Nanobody design against a YbjN domain-containing protein

The target was a YbjN domain-containing protein from Sphingomonadaceae, or possibly one domain of it. The site comprised several strands and their adjoining loops, with a mixture of charged and aromatic side chains.

Target sequence: MKKRYFLLGLGLALGTLASSVQAKDDKPCGANMVCASDPNTIVAALQKAGYKAKLGKDGVGDPEIDSAASGYSFSIYFYDCVEHKQCAAIQFYVSFEADPQNTEAFANKWNTDKRFLRARVNDKKELVFDHDVSTIGGLNQTNFADLLEWMASALNDVRAYLNPKK

Starting nanobody: QVQLQESGGGLVQAGGSLRLSCAASGRISPNYLMGWFRQAPGTEREFVAAIDWSTGNKYYADSVKGRFTISIDKAKNTVYLQMNSLKPEDTAVYYCAAFENKHDVSSANYWGQGTQVTVSS

Modelled complex:
Amino acid sequence: MKKRYFLLGLGLALGTLASSVQAKDDKPCGANMVCASDPNTIVAALQKAGYKAKLGKDGVGDPEIDSAASGYSFSIYFYDCVEHKQCAAIQFYVSFEADPQNTEAFANKWNTDKRFLRARVNDKKELVFDHDVSTIGGLNQTNFADLLEWMASALNDVRAYLNPKK
Amino acid sequence: QVQLQESGGGLVQAGGSLRLSCAASGRISPNYLMGWFRQAPGTEREFVAAIDWSTGNKYYADSVKGRFTISIDKAKNTVYLQMNSLKPEDTAVYYCAAFENKHDVSSANYWGQGTQVTVSS
């Protein structure tokens, strides 16, 4: 008769563990801001700046945008998402197929000489360039447009780096 | 170099539970995801769940959300898949995988050999 109330405590403890997942960016994207938490704001800002933007999903179901600059296709990947939404960061990403020139020393010389894009050789011997941006608090339109100019400039540098002697 | 070894598969009745383990040998880079895929006879391999090794961020296929839980133990270099409320359609070979980026999961860098899960009605 006196042992029935101890079962109550077990049920309550299990129910509270499901609420521990918290979005890093839990506020609405501000008016006219550019936010990873609202991928359509990034699509619109790309298009306003004169870049194509195709919104899709990556391999795990998070948002992804395909774009192009300086004669190269590139992707914008979304990070720090909760259930594929409320993403807090983006990554500019471009890769080049496997080539004998794709060595760690080759990538490290880029990282020594250049800013914005970091270079690495992945396990498939592809040369990868990327740059992460937090959008916590939102980026204004001028800031985002300038990031796109940096990306376009960096891609011109990538072309020269991959094709030395003009 | 990473080698992956699955365990914990078996036969279970519908509504039952299983816990899969995947032990990794070698260093797991902080930029990797660890995950689970499954393949039933005559179907394509499908994504089940993944976890970002460094941040602990978790990803689930819609078909398993709320029933399956992925977790890691970095000290044991191991990823787990707790499978609850199992259904006959969960019957498949389950593969552990390590992959460098989440945007193309079909290009995993390392695969385990697979473990059979069979859910009887």

Residues are numbered sequentially along each chain, not by an antibody scheme. All structures and binding outcomes here were computed rather than measured. Each variant was made from, and compared with, the best design so far, called the template.

1. In the variant with asparagine 31 to aspartate and tyrosine 59 to glutamine, the predicted interaction was weakened. Binder Tyr59, in CDR2, had rested against target Val60, whereas Asn31, in CDR1, had no stable contact. The variant could not be placed reliably, so lost aromatic packing was only a possible cause.

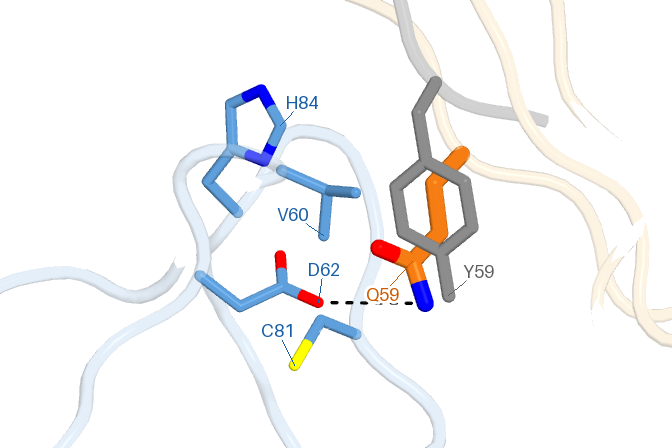
Tyrosine 59 to glutamine, with the old side chain gray, the new one orange, and target Val60, Asp62, Cys81 and His84 blue. Dashes in these pictures mark polar contacts in a single prediction; a bond that most other predictions lack is treated as absent in the text.

2. Judged against the template, tyrosine 32 to arginine conferred greatly improved predicted binding. In CDR1, a hydrogen bond to target Asp123 became a salt bridge, suggesting that a positive charge suited this acidic loop residue. Binder Glu100 and His103 gained hydrogen bonds to target Asn122 and Gln91, respectively, while binder Lys102 lost its backbone bond to target Val60. This variant became the template.

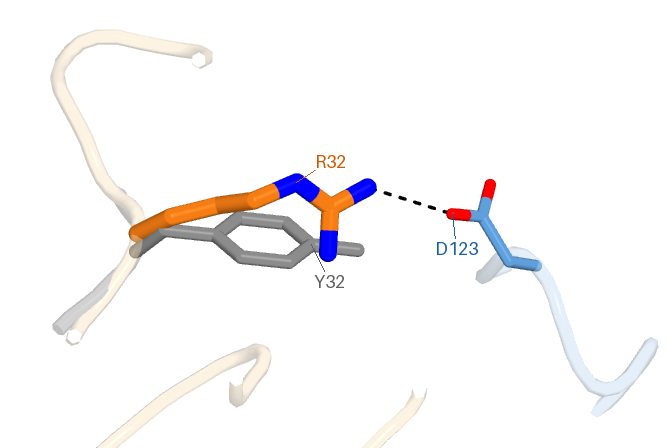
Tyrosine 32 to arginine, with target Asp123.

3. Bearing asparagine 57 to serine and valine 105 to isoleucine, the binder was predicted to bind more strongly. Position 57, in CDR2, went from grazing target Asp80 to grazing Cys81. In CDR3, Ile105 lay against target Gly59 as valine had. The larger side chain may have covered the glycine better, but the contacts did not explain the gain. Both mutations were carried forward.

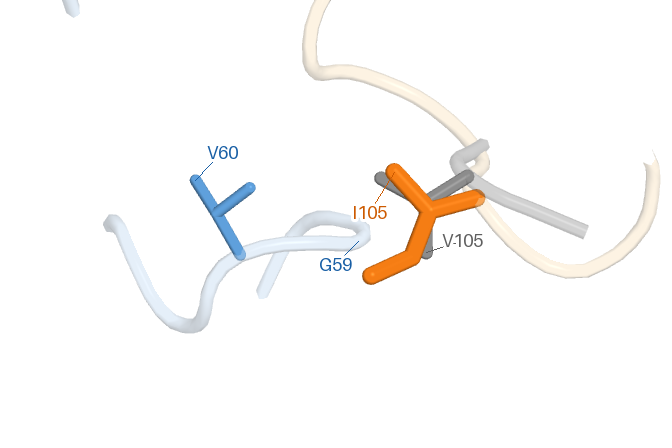
Valine 105 to isoleucine, with target Gly59 and Val60.

4. In the variant with tyrosine 59 to glycine and asparagine 109 to arginine, the modelled interaction was greatly weakened. Binder Tyr59 had packed against target Val60 and His84 and hydrogen-bonded to Asp62, while Asn109, in CDR3, had only brushed target Asp123 and Lys124. No dependable complex emerged. Removing the tyrosine side chain was a plausible cause, though not tested alone.

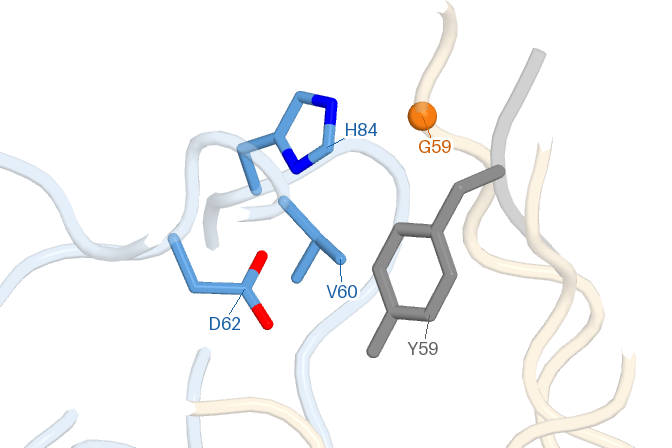
Tyrosine 59 to glycine, with target Val60, Asp62 and His84.

5. Against the template, histidine 103 to asparagine with tyrosine 110 to glutamate sharply diminished predicted binding. In CDR3, His103 had packed against target Tyr77 and Tyr93 and hydrogen-bonded to Tyr79 and Gln91, and Tyr110 had bonded to target Asp123. The new arrangement was uncertain, but asparagine lacks a ring for packing, and glutamate may have repelled that aspartate.

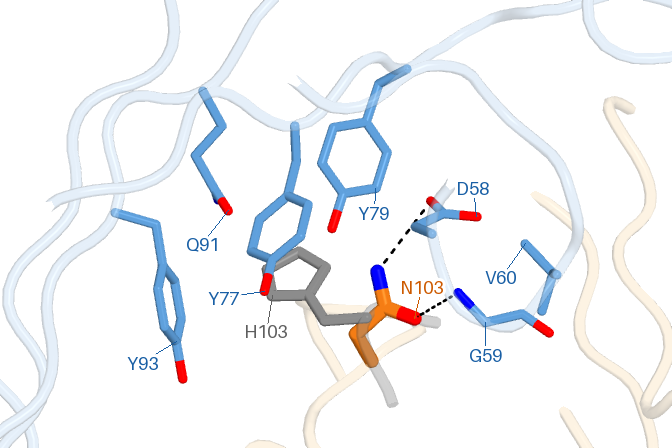
Histidine 103 to asparagine, with target Tyr77, Tyr79, Gln91 and Tyr93.

6. Bearing aspartate 52 to isoleucine and isoleucine 105 to histidine, the binder was expected to bind far less strongly. Asp52, in CDR2, had skimmed target Tyr79, and binder Ile105 had covered target Gly59. A polar ring may have fitted that loop poorly, although the variant had no reliable placement to confirm this.

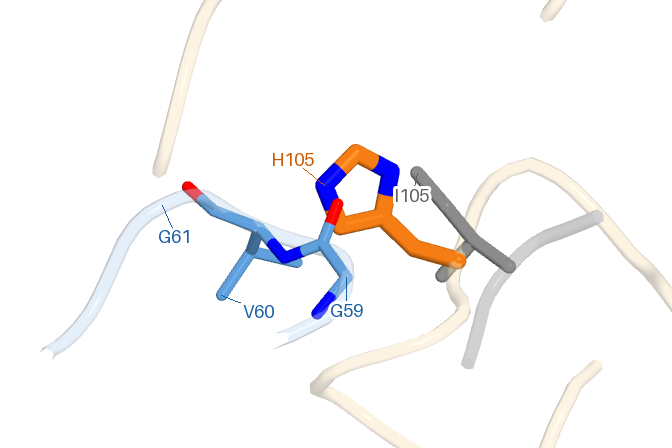
Isoleucine 105 to histidine, laid onto the earlier design's pose, with target Gly59, Val60 and Gly61.

7. In the variant with serine 57 to arginine and aspartate 104 to glutamate, the computed interaction was much weaker. Both positions had been marginal. Arg57 now formed a salt bridge with target Asp62 and bonded to the Cys81 backbone, while Glu104, in CDR3, paired with target Arg120 and bonded to Tyr93. However, binder Glu100 lost its hydrogen bond to target Asn122, and binder Lys102 its backbone bond to target Gly59. The longer side chains may have made their contacts at the cost of unseating CDR3.

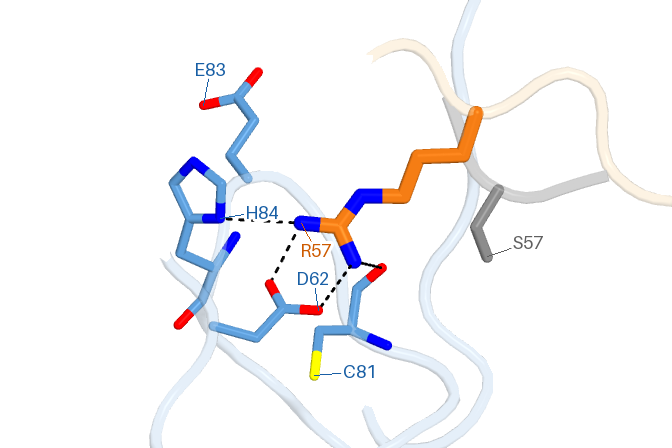
Serine 57 to arginine, with target Asp62, Cys81, Glu83 and His84.

8. Relative to the template, threonine 55 to tyrosine with histidine 103 to leucine conferred much poorer predicted binding. Thr55, in CDR2, had scarcely reached target Asp80, whereas binder His103 had been central. The complex was too uncertain to read, but a leucine side chain could not have supplied the hydrogen bonds to target Tyr79 and Gln91.

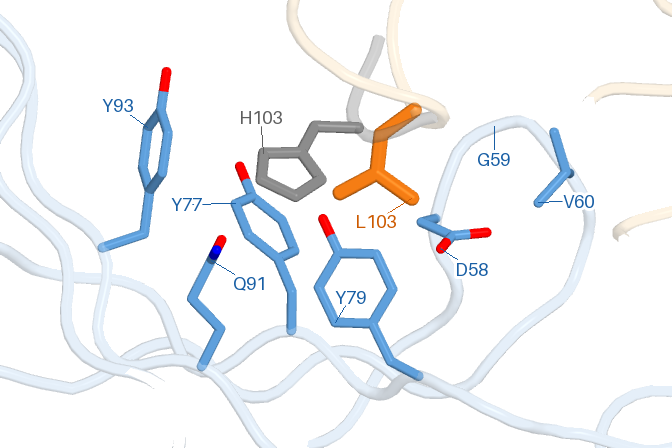
Histidine 103 to leucine, with target Tyr77, Tyr79, Gln91 and Tyr93.

9. Bearing arginine 32 to tyrosine and isoleucine 105 to valine, both reversions, the binder was predicted to bind far less strongly. The salt bridge to target Asp123 returned to a hydrogen bond, and binder His103 lost its bond to target Gln91, while Val105 still met target Gly59. Taken with variant 2, this pointed to the loss of arginine as the main cause.

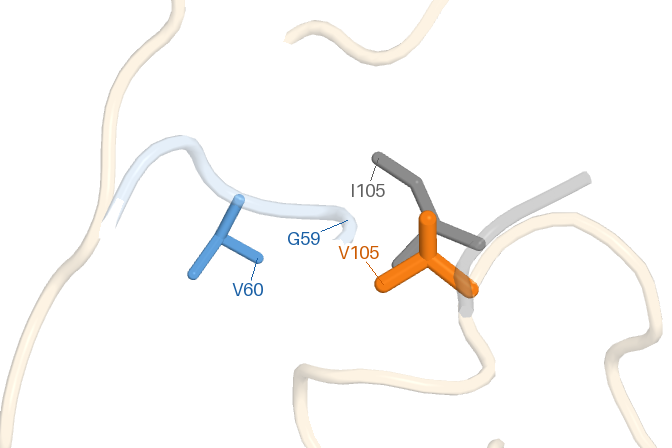
Isoleucine 105 to valine, with target Gly59 and Val60.

10. In the variant with tyrosine 59 to valine and aspartate 104 to tyrosine, the modelled interaction was greatly weakened. Binder Val59 still met target Val60 but lacked tyrosine's contacts with Asp62 and His84. Binder position 104 exchanged a glancing contact with target Gly59 for a hydrogen bond to Tyr77, which apparently did not compensate.

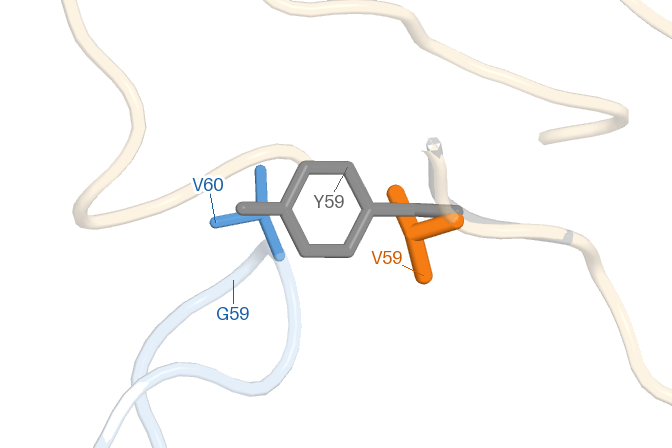
Tyrosine 59 to valine, with the old binder laid onto the new pose beside target Gly59 and Val60.

11. Judged against the template, aspartate 52 to proline with serine 107 to threonine conferred improved predicted binding. Pro52 gave up a faint contact with target Tyr79, and Thr107, in CDR3, grazed target Lys124 as serine had. Binder Ser57 gained a hydrogen bond to the target Cys81 backbone. Proline may have steadied CDR2, but neither mutation was isolated. Both entered the template.

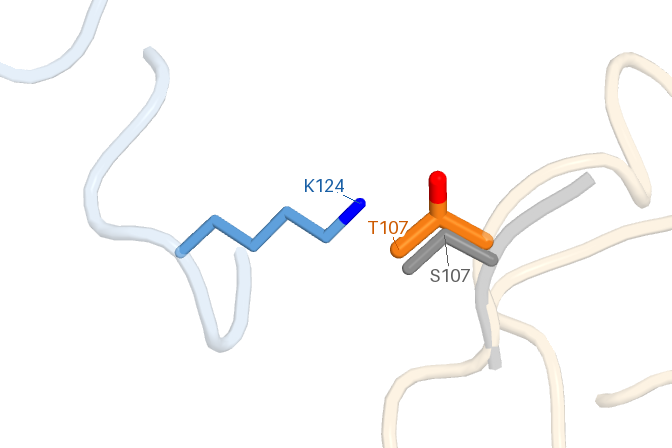
Serine 107 to threonine, with target Lys124.

12. Bearing serine 57 to leucine, the binder was expected to bind less strongly. The hydrogen bond to the target Cys81 backbone gave way to faint contacts with target Val21, Cys81 and Glu83, and binder Tyr59 stopped packing against target Asp62. A small polar residue seemed to suit this spot better than either leucine or the earlier arginine.

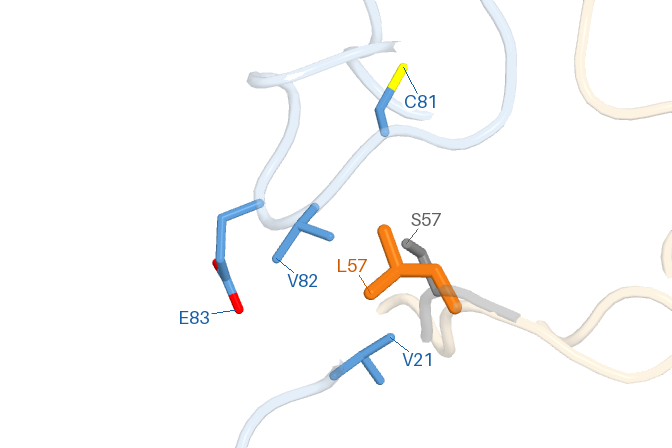
Serine 57 to leucine, with target Val21, Cys81, Val82 and Glu83.

13. In the variant with leucine 33 to phenylalanine and asparagine 101 to tyrosine, the computed interaction was much weaker. Both original residues had touched the target only lightly. Phe33, in CDR1, now lay against target Tyr79, and Tyr101, in CDR3, packed among target Gln91, Tyr93, Arg120 and Asp130, hydrogen-bonding to the arginine and aspartate. Binder Glu100 and Lys102 lost the same bonds as in variant 7, again suggesting that added bulk displaced CDR3.

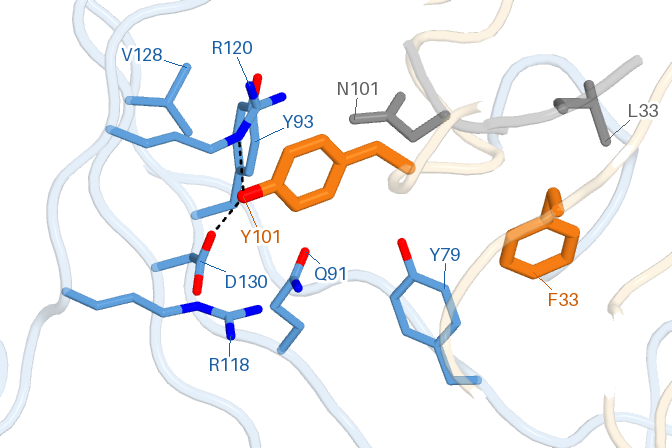
Asparagine 101 to tyrosine and leucine 33 to phenylalanine, with target Tyr79, Gln91, Tyr93, Arg120 and Asp130.

14. Against the template, histidine 103 to proline with asparagine 109 to leucine greatly diminished predicted binding. Binder Asn109 had been peripheral, but His103 had bonded through its backbone to target Gly59, besides making its ring contacts. Proline lacks both the imidazole and a backbone amide hydrogen, a likely handicap, although no trustworthy complex was obtained.

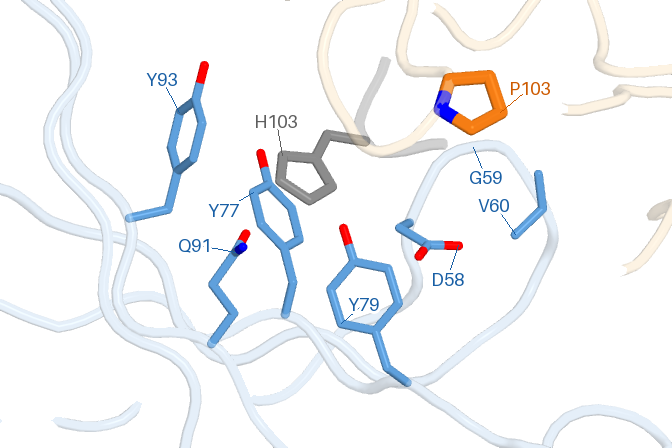
Histidine 103 to proline, with target Gly59, Tyr77, Tyr79, Gln91 and Tyr93.

15. Bearing lysine 102 to glutamate and isoleucine 105 to leucine, the binder was predicted to bind far less strongly. In CDR3, Lys102 had formed salt bridges with target Asp58 and Asp62, bonded to the Phe78 backbone and lain against Val60 and Tyr79. The variant's position was unresolved. Charge reversal probably caused repulsion, and any effect of leucine beside target Gly59 could not be separated.

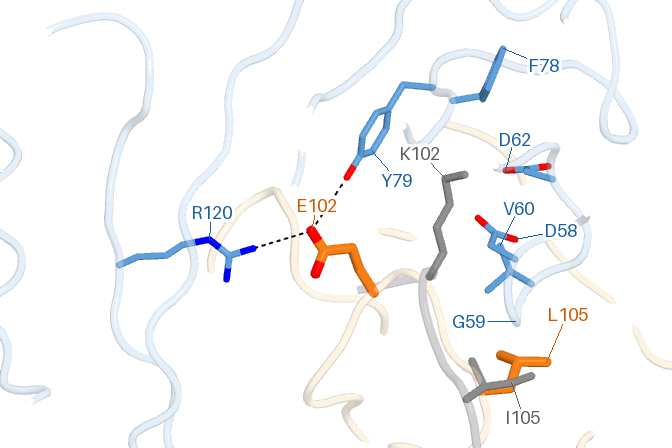
Lysine 102 to glutamate and isoleucine 105 to leucine, with target Asp58, Gly59, Val60, Asp62, Phe78 and Tyr79.

The best design was variant 11, which carried Arg32, Pro52, Ser57, Ile105 and Thr107. Its interface was modelled with confidence, and its predicted binding was far better than that of the starting nanobody.

Final sequence: QVQLQESGGGLVQAGGSLRLSCAASGRISPNRLMGWFRQAPGTEREFVAAIPWSTGSKYYADSVKGRFTISIDKAKNTVYLQMNSLKPEDTAVYYCAAFENKHDISTANYWGQGTQVTVSS

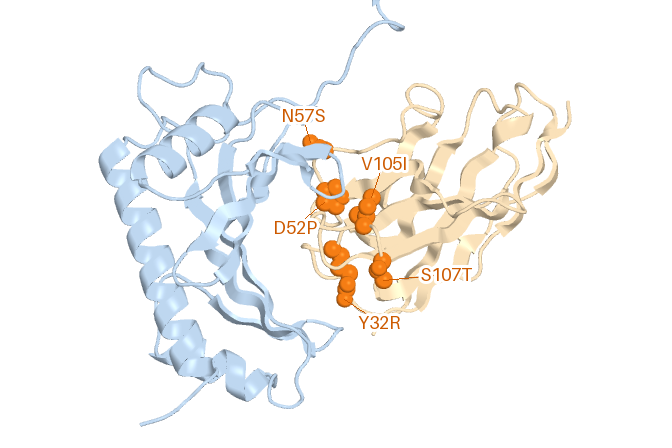
The final complex, with the target pale blue, the binder pale orange, and side chains that differ from the start as orange spheres.

Overall, the predictions favored positive binder side chains facing the target's aspartates: Arg32 at Asp123, the only gain traced to a single mutation, and Lys102 at Asp58 and Asp62. They favored polar rings at binder His103, among the target's tyrosines and Gln91, and at binder Tyr59, across target Val60, Asp62 and His84. Support came from the binder's small, polar Ser57, aliphatic Ile105 and aromatic Tyr110, facing target Cys81, Gly59 and Asp123, respectively, and from its Glu100 beside target Arg120 and Asn122. Mostly on the evidence of paired mutations, the predictions disfavored replacing binder Tyr59 or His103, placing acids at 102 or 110, and enlarging positions 33, 57, 101 or 104, where new contacts did not make up for those lost.